Interviewer: The target is D-dopachrome decarboxylase from Asteroidea.

Target sequence: MPFCELNTSVPKAKVDESFVKEFSQLVANIVDGPEKGVTIQVNPDQIIIRAGSMEPSAIAEIHGYNPDYFTDVMREKWVVSLTSFLSEKLGITDHGRIIVSFHHKAPTHVGIFGKLVSQMKPK

Starting nanobody: EVQLVESGGGLVQPGGSLTLSCAASGFTSSIIINAWYRQAPGKKRELVAYIDYVGRTGYMKSVKGRFTISRDNAKNSVYLQMNSLRAEDTAVYYCAADDLKTFYKYWGQGTLVTVSS

This is the structural model for those sequences.
């Protein structure tokens, strides 16, 4: 179940409901999984300086426990897909200002439904 | 109506080679990531290789150096060249396309590759 946090200096007007819904569907497609397992959090209007510049930037942090989503080839696919999406939708043409980072967590370190993932049946 | 049709699967001996083809039709977007997935009996479907809309490629670790994904835009076809095949490469291979403009994902029907010693 991936959780994606997007922090961007781009104004809130550019990250409306349509953007968030498209982001959620893109993530489901990247991982070849159900959208019901996707969580998207977007933080617009953030103060971000990169390489000494305040030009628009985006930082996407990808969290999850499913190892199939975080293989080397999967991480490459995430980066290509997200960079294209964020560049087009947020108007950030310098891809060096779009950062994607991965936070693969053990099932003992994620909780949902009031339980650790490690305590849930593996079926 | 988008269609992906795989071909080229079959029976091959270890160390042999096969070329899988995926004929694509009905796409109106130029921002497509093509991929090959495989699913062995009793296992989850896994990403084998991708090629993005500008031709950048990536491979799962176990096939790197043995498999090559390519695309011929004039023929609307995607290929997977599989060399030095091993028994563990036995699976149904699926062609997929991620449309980054519409956010739809499309799948082919699959083609069986059997590597038998």
């Amino acid at each position: 179940m991936p959780f994606c946090e997007l922090n961007t200096s781009v104004p809130k007007a550019k990250v409306d409901e349509s953007f968030v819904k498209e982001f959620s569907q893109l993530v489901a497609n990247i991982v070849d999984g159900p959208e019901k397992g996707v969580t998207i959090q977007v933080n617009p209007d953030q103060i971000i300086i990169r390489a000494g510049s305040m030009e628009p930037s985006a930082i996407a942090e990808i969290h999850g426990y499913n190892p199939d989503y975080f293989t080397d080839v999967m991480r490459e696919k995430w980066v290509v897909s997200l960079t294209s999406f964020l560049s087009e939708k947020l108007g950030i043409t310098d891809h060096g200002r779009i950062i994607v980072s991965f936070h693969h967590k053990a099932p003992t370190h994620v909780g949902i439904f009031g339980k650790l993932v490690s305590q849930m049946k593996p079926k | 109506e988008v269609q992906l049709v795989e071909s080229g699967g079959g029976l091959v001996q270890p160390g042999g080679s096969l070329t899988l083809s995926c004929a694509a039709s009905g796409f109106t977007s130029s921002i497509i990531i093509n991929a090959w997935y495989r699913q062995a009996p009793g296992k989850k479907r896994e990403l084998v290789a991708y090629i993005d809309y500008v031709g950048r490629t990536g491979y799962m670790k176990s096939v790197k150096g043995r498999f090559t994904i390519s695309r011929d835009n004039a023929k609307n076809s995607v290929y997977l060249q599989m060399n030095s095949l091993r028994a563990e490469d036995t699976a149904v291979y699926y062609c997929a396309a991620d449309d980054l403009k519409t956010f739809y994902k499309y799948w082919g029907q699959g083609t069986l590759v059997t590597v038998s010693s």

All structures and binding effects discussed here are inferred by computation, not measured.

What happens with Asp98→Glu, Phe103→Ile and Tyr104→Thr, all in the binder's CDR3?

Designer: The modelled interaction gets much weaker. In the starting design, our baseline, Asp98 forms a salt bridge with target Lys77, Phe103 lies against target Glu22, Gln25, Leu26, Phe85 and Lys89, and Tyr104 grazes target Asn29. The variant cannot be placed reliably, so no single edit takes the blame.

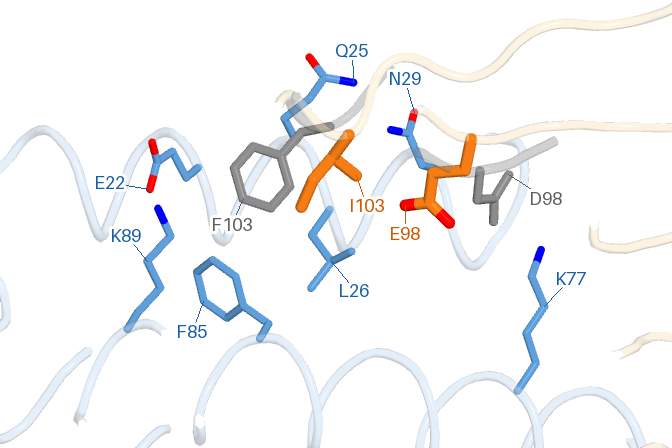
Phe103→Ile and Asp98→Glu overlaid on the baseline pose, with old side chains gray, new ones orange and target residues, including Leu26, Lys77 and Phe85, blue. Only one of the repeated predictions is pictured each time, with dashes for its possible hydrogen bonds; a bond that most other predictions lack is treated as absent in the text.

Interviewer: And Tyr53→Lys in CDR2, with Phe103→Ile and Lys105→Ile in CDR3?

Designer: The modelled interaction is far weaker, with no dependable pose. Tyr53 hydrogen-bonds to target Ser84, and Lys105 to the backbone of target Asn29. An isoleucine side chain cannot make that second bond, which may contribute.

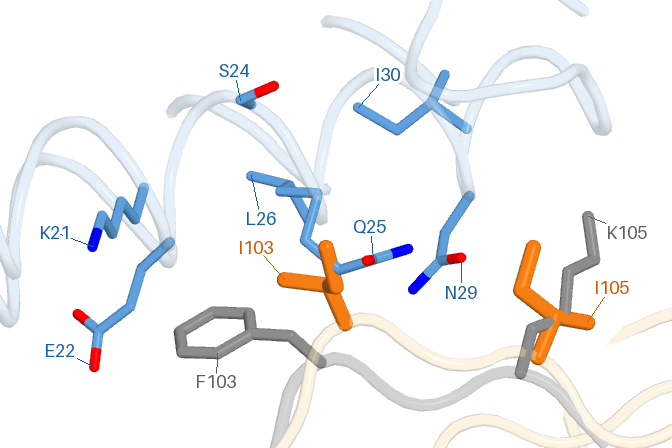
Phe103→Ile and Lys105→Ile overlaid on the baseline pose, near target Gln25, Leu26 and Asn29.

Interviewer: What about Ile31→Asp in CDR1, Tyr50→Val and Tyr59→Lys in CDR2, and Phe103→Tyr?

Designer: Predicted binding weakens sharply, and the placement is uncertain. Ile31 and Tyr59 only brush the target, but Tyr50 covers target Val73, Glu76, Lys77 and Val80 and hydrogen-bonds to Glu76. Valine lacks both its reach and its hydroxyl, one possible cause among these edits.

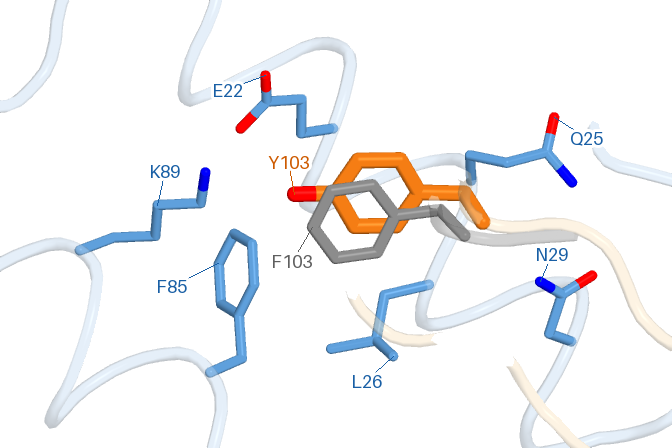
Phe103→Tyr near target Glu22, Leu26 and Phe85.

Interviewer: How do Ile31→Gln, Tyr50→Asn, Asp52→Ile and Lys105→Tyr fare?

Designer: They make the modelled interaction much weaker. Asp52, in CDR2, joins Tyr50 against target Val80. Shrinking Tyr50 could uncover that helix, and a ring at 105 could crowd target Asn29, but there is no trustworthy pose to check.

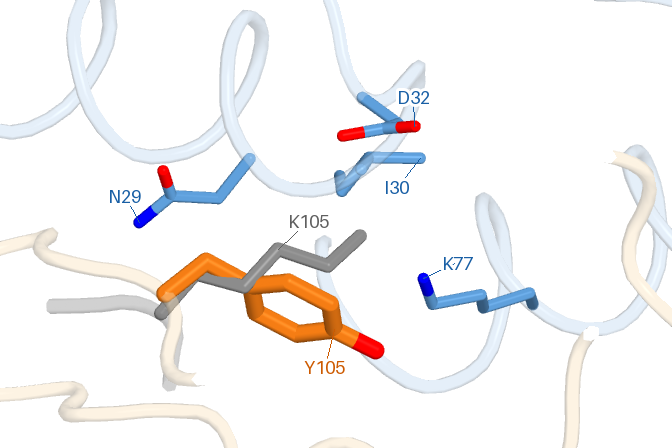
Lys105→Tyr overlaid on the baseline pose, near target Asn29, Asp32 and Lys77.

Interviewer: And Tyr53→Lys, Phe103→Leu and Lys105→Gln?

Designer: Again the modelled interaction gets far weaker. Leucine stays hydrophobic and glutamine can still hydrogen-bond, while lysine removes the ring that meets target Ser84. With the binder's position unresolved, the contacts don't explain the loss.

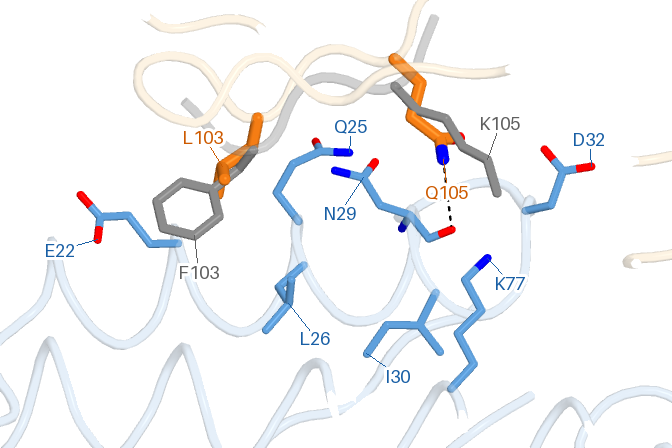
Phe103→Leu and Lys105→Gln near target Leu26, Asn29 and Lys77.

Interviewer: What about Phe103→Ile with Lys105→Gln?

Designer: The modelled interaction gets much stronger, and this becomes the baseline. Ile103 keeps the packing against target Glu22, Gln25, Leu26 and Phe85. Gln105 retains the bond to target Asn29's backbone while removing a positive charge near target Lys77, plausibly easing repulsion. Nearby, binder Leu100 gains contact with target Ser81, and binder Lys101 a backbone hydrogen bond with target Lys89. Neither edit can be credited alone.

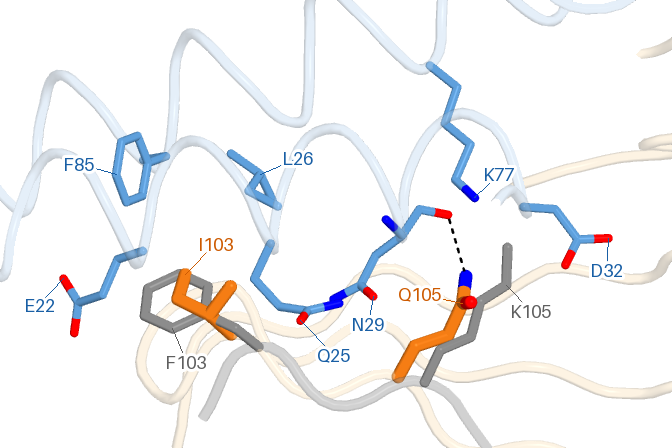
Phe103→Ile and Lys105→Gln near target Leu26, Asn29, Lys77 and Phe85.

Interviewer: From there, what do Asp52→Ala and Asp98→Glu do?

Designer: They weaken the modelled interaction. Position 52 only skims target Val80, before and after. The clearer change is at 98, where the longer glutamate hydrogen-bonds to target Ser81 instead of pairing with Lys77. Losing that salt bridge is the likely cost.

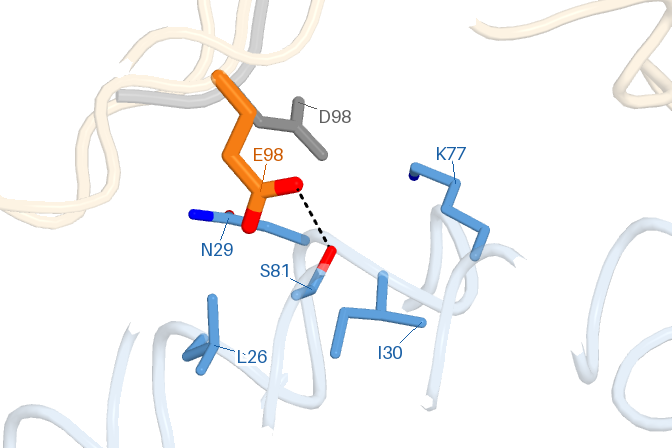
Asp98→Glu near target Lys77 and Ser81.

Interviewer: Suppose Asp98→Glu comes with Tyr53→Lys instead?

Designer: Then the modelled interaction is much weaker, and no clear pose emerges. Tyr53 has only glancing contact with target Ser84 and His95 in this baseline. Disturbing the bridge to target Lys77 may matter, though the contacts leave the size of the drop unexplained.

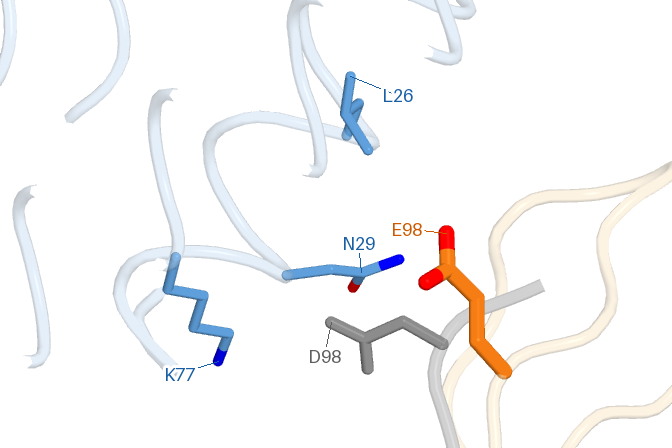
Asp98→Glu near target Leu26, Asn29 and Lys77.

Interviewer: And Asp52→Ala, Tyr53→Lys and Val54→Asn, all in CDR2?

Designer: The modelled interaction strengthens, and all three join the baseline. Ala52 settles against target Val80, a hydrophobic neighbour that may suit a methyl better than a carboxylate. Lys53 and Asn54 make no lasting target contact. Binder Ile32 now meets target Ser81 and Ser84, and binder Leu100 shifts from Ser81 to Ser84. Binder Ile33 loses target Ser81, and the bond to target Lys89 goes. The gain may come from this resettling.

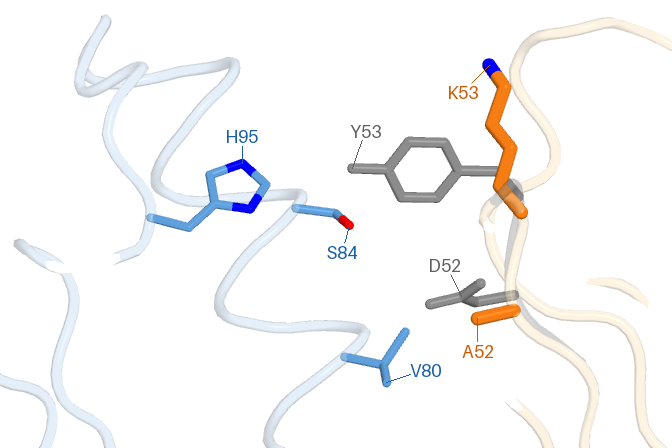
Asp52→Ala and Tyr53→Lys near target Val80, Ser84 and His95.

Interviewer: What follows from Tyr50→Leu and Thr57→Ala in CDR2, with Leu100→Asp in CDR3?

Designer: A much weaker modelled interaction. Leu50 still lies on the helix but cannot hydrogen-bond to target Glu76, while position 57 stays marginal. Leu100 rests against target Ser84, Phe85 and Glu88, whereas Asp100 hardly reaches Ser84. A carboxylate probably suits that aromatic and acidic patch poorly. Binder Ile32's packing and the salt bridge to target Lys77 also disappear.

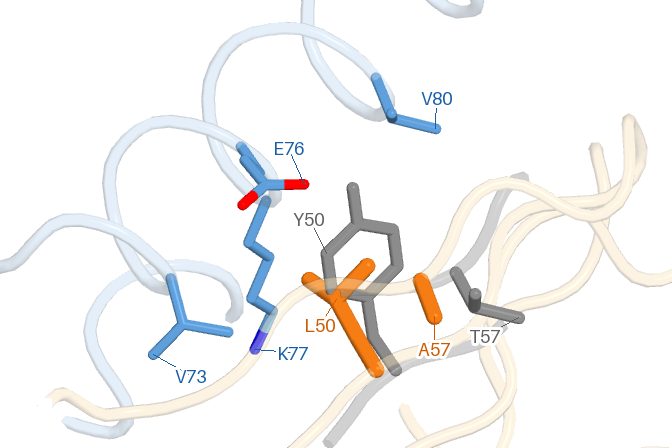
Tyr50→Leu and Thr57→Ala near target Val73, Glu76 and Lys77.

Interviewer: How about Ile32→Thr in CDR1, Tyr50→Arg and Gly58→Tyr in CDR2, and Gln105→Tyr?

Designer: Predicted binding gets far weaker, without a settled pose. Threonine offers less hydrophobic surface to target Ser81 and Ser84, arginine brings positive charge near target Lys77, and Tyr58 adds bulk where glycine grazes target Val73 and Glu76. Any of these could hurt, as could replacing Gln105.

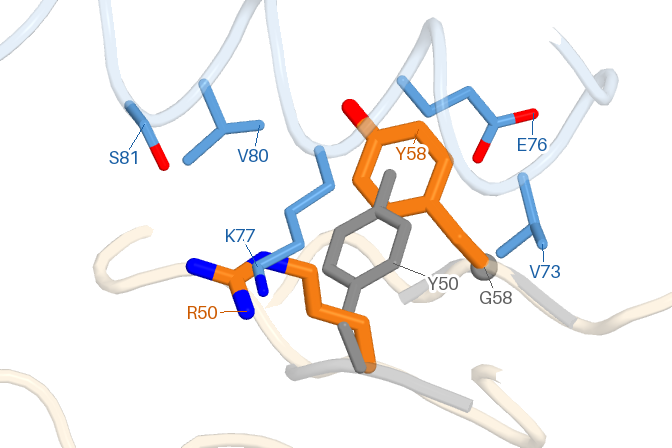
Tyr50→Arg and Gly58→Tyr overlaid on the baseline pose, near target Val73, Glu76 and Lys77.

Interviewer: And Ile32→Leu, Tyr50→His and Tyr59→Pro?

Designer: The modelled interaction weakens greatly. Histidine may be too short to reproduce Tyr50's bond to target Glu76. Tyr59 only brushes target Val73, but proline could distort the binder's strand. Both ideas are tentative, since the variant has no reliable placement.

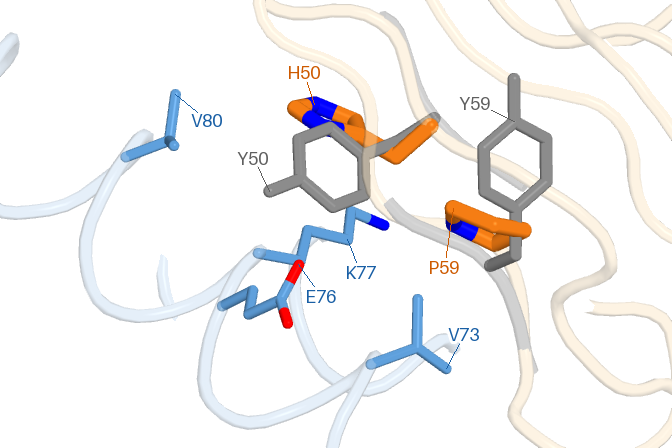
Tyr50→His and Tyr59→Pro overlaid on the baseline pose, near target Val73 and Glu76.

Interviewer: What do Ala52→Tyr, Gly58→His and Gln105→Tyr give?

Designer: A far weaker modelled interaction. Each puts a ring where a smaller residue sits, beside target Val80, Val73 and Asn29 respectively. Crowding is plausible, but the pose is too uncertain to show it.

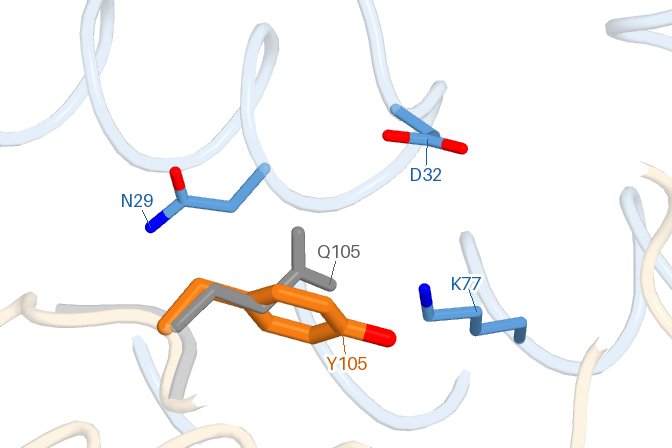
Gln105→Tyr overlaid on the baseline pose, near target Asn29, Asp32 and Lys77.

Interviewer: And Leu100→Tyr, Ile103→Tyr and Tyr104→Pro in CDR3?

Designer: The modelled interaction is essentially unchanged, so the baseline stays. Tyr100 reaches target Leu26, Phe85 and Lys89 and hydrogen-bonds to Glu88. Tyr103 leaves target Leu26 and Phe85 for Ala28 and Glu35, bonding to the latter's backbone. Pro104 remains peripheral. The loop gains backbone bonds with target Asn29 but loses the bridge to Lys77, so gains and losses seem to cancel.

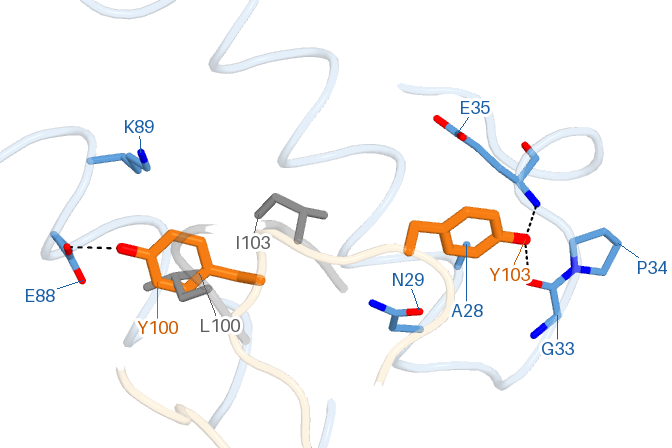
Ile103→Tyr and Leu100→Tyr near target Ala28, Glu35 and Glu88, with the old binder overlaid on the new pose.

Interviewer: What about Ile33→Leu in CDR1, with Gly58→Ser, Asp98→Glu and Tyr104→Asn?

Designer: The modelled interaction becomes much weaker. Ile33 sits against target Lys77 and Val80, but neither Leu33 nor Asn104 holds a contact. Glu98 again trades target Lys77 for Ser81, and binder Ile32 loses its packing. Ser58 lies closer against target Val73 and Glu76, and binder Arg56 gains a salt bridge to that glutamate, apparently without compensating.

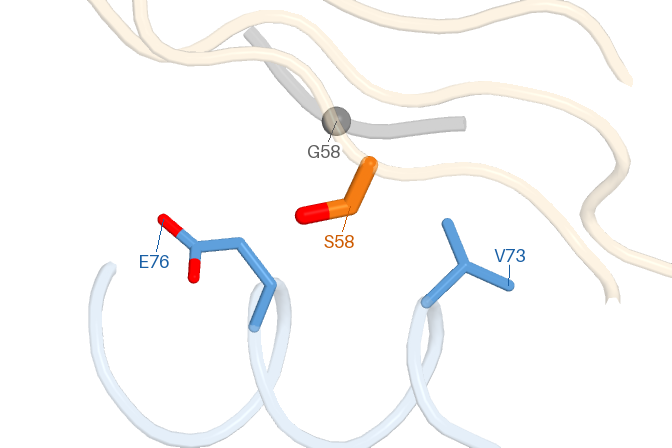
Gly58→Ser near target Val73 and Glu76.

Interviewer: And Ser30→Gly in CDR1, with Asp98→Glu, Tyr104→Thr and Gln105→Ser?

Designer: The modelled interaction gets stronger, and all four are carried forward. Here Glu98 keeps the salt bridge to target Lys77. Ser105 still touches target Asn29 without the hydrogen bond, Thr104 only grazes it, and position 30 stays out of contact. The smaller serine might leave room for glutamate, but the contacts don't explain the gain: binder Ile32 even loses target Ser84, and binder Lys44 its bridge to target Asp68.

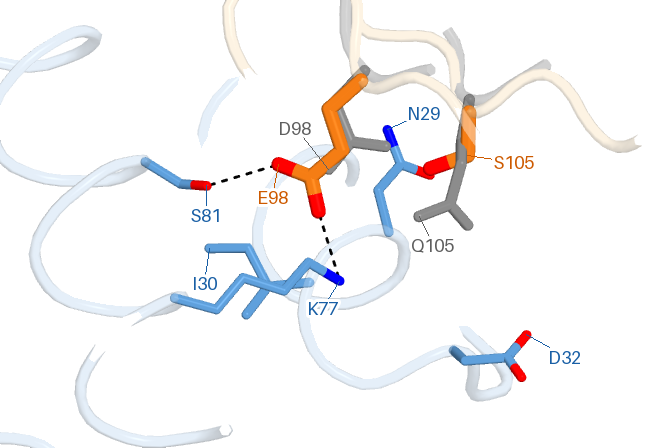
Asp98→Glu and Gln105→Ser near target Asn29, Lys77 and Ser81.

Interviewer: What happens with Tyr50→Lys and Leu100→Tyr?

Designer: The modelled interaction gets far weaker, with no credible pose. Leu100 lies against target Ser84 and Phe85, and tyrosine is tolerated there in an earlier combination. Suspicion therefore leans toward Lys50, which replaces the ring and hydroxyl facing target Val73 and Glu76 with a positive charge near Lys77.

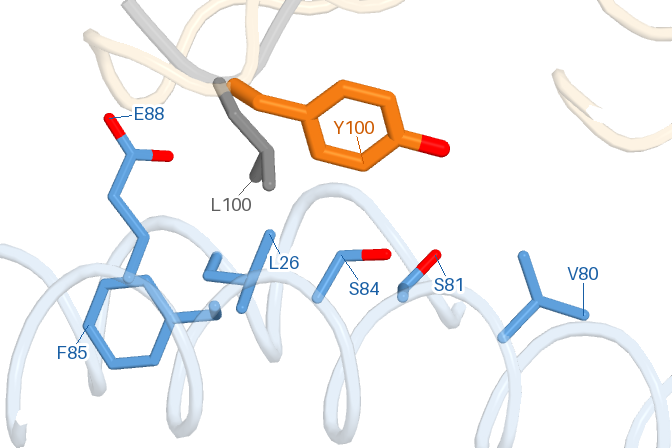
Leu100→Tyr overlaid on the baseline pose, near target Ser84, Phe85 and Glu88.

Interviewer: Which design comes out best overall?

Designer: The one carrying Ser30→Gly, Asp52→Ala, Tyr53→Lys, Val54→Asn, Asp98→Glu, Phe103→Ile, Tyr104→Thr and Lys105→Ser. Its modelled interaction is much stronger than the starting design's, and its interface is confidently predicted.

Final sequence: EVQLVESGGGLVQPGGSLTLSCAASGFTSGIIINAWYRQAPGKKRELVAYIAKNGRTGYMKSVKGRFTISRDNAKNSVYLQMNSLRAEDTAVYYCAAEDLKTITSYWGQGTLVTVSS

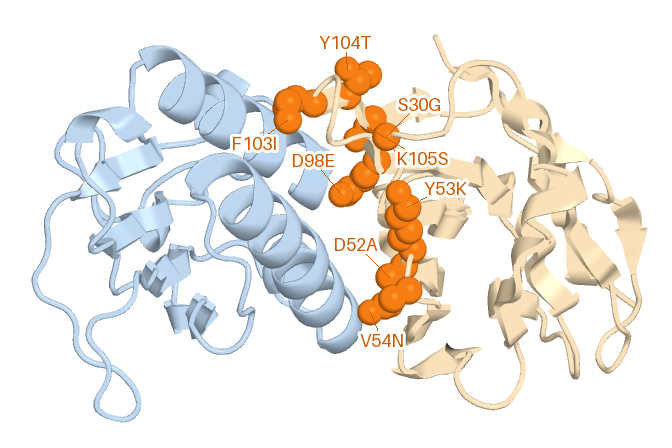
The whole final complex, with the target pale blue, the binder pale orange and side chains that differ from the start as orange spheres.

Interviewer: So what does this target want from a binder?

Designer: The predictions favor hydrophobic cover on its helices, held by a few polar links. In CDR3, that means Ile103 against target Leu26 and Phe85, Leu100 against target Ser84 and Phe85, and an uncharged polar residue at 105 beside target Asn29. Position 98 is best served by an acid that reaches target Lys77, which glutamate does only in some combinations.

They also favor Tyr50 against target Val73 and Glu76, and isoleucines at 32 and 33 against target Ser81 and Val80. The unedited framework contributes too: Tyr37 hydrogen-bonds to target Lys77, Leu47 covers target Val73, Met74 and Lys77, and Arg45 and Trp107 meet target Asp32.

The predictions argue against replacing Tyr50, placing an acid at 100, or adding rings at 52, 58 or 105. Each of those edits comes with others, so these are patterns across variants rather than isolated effects.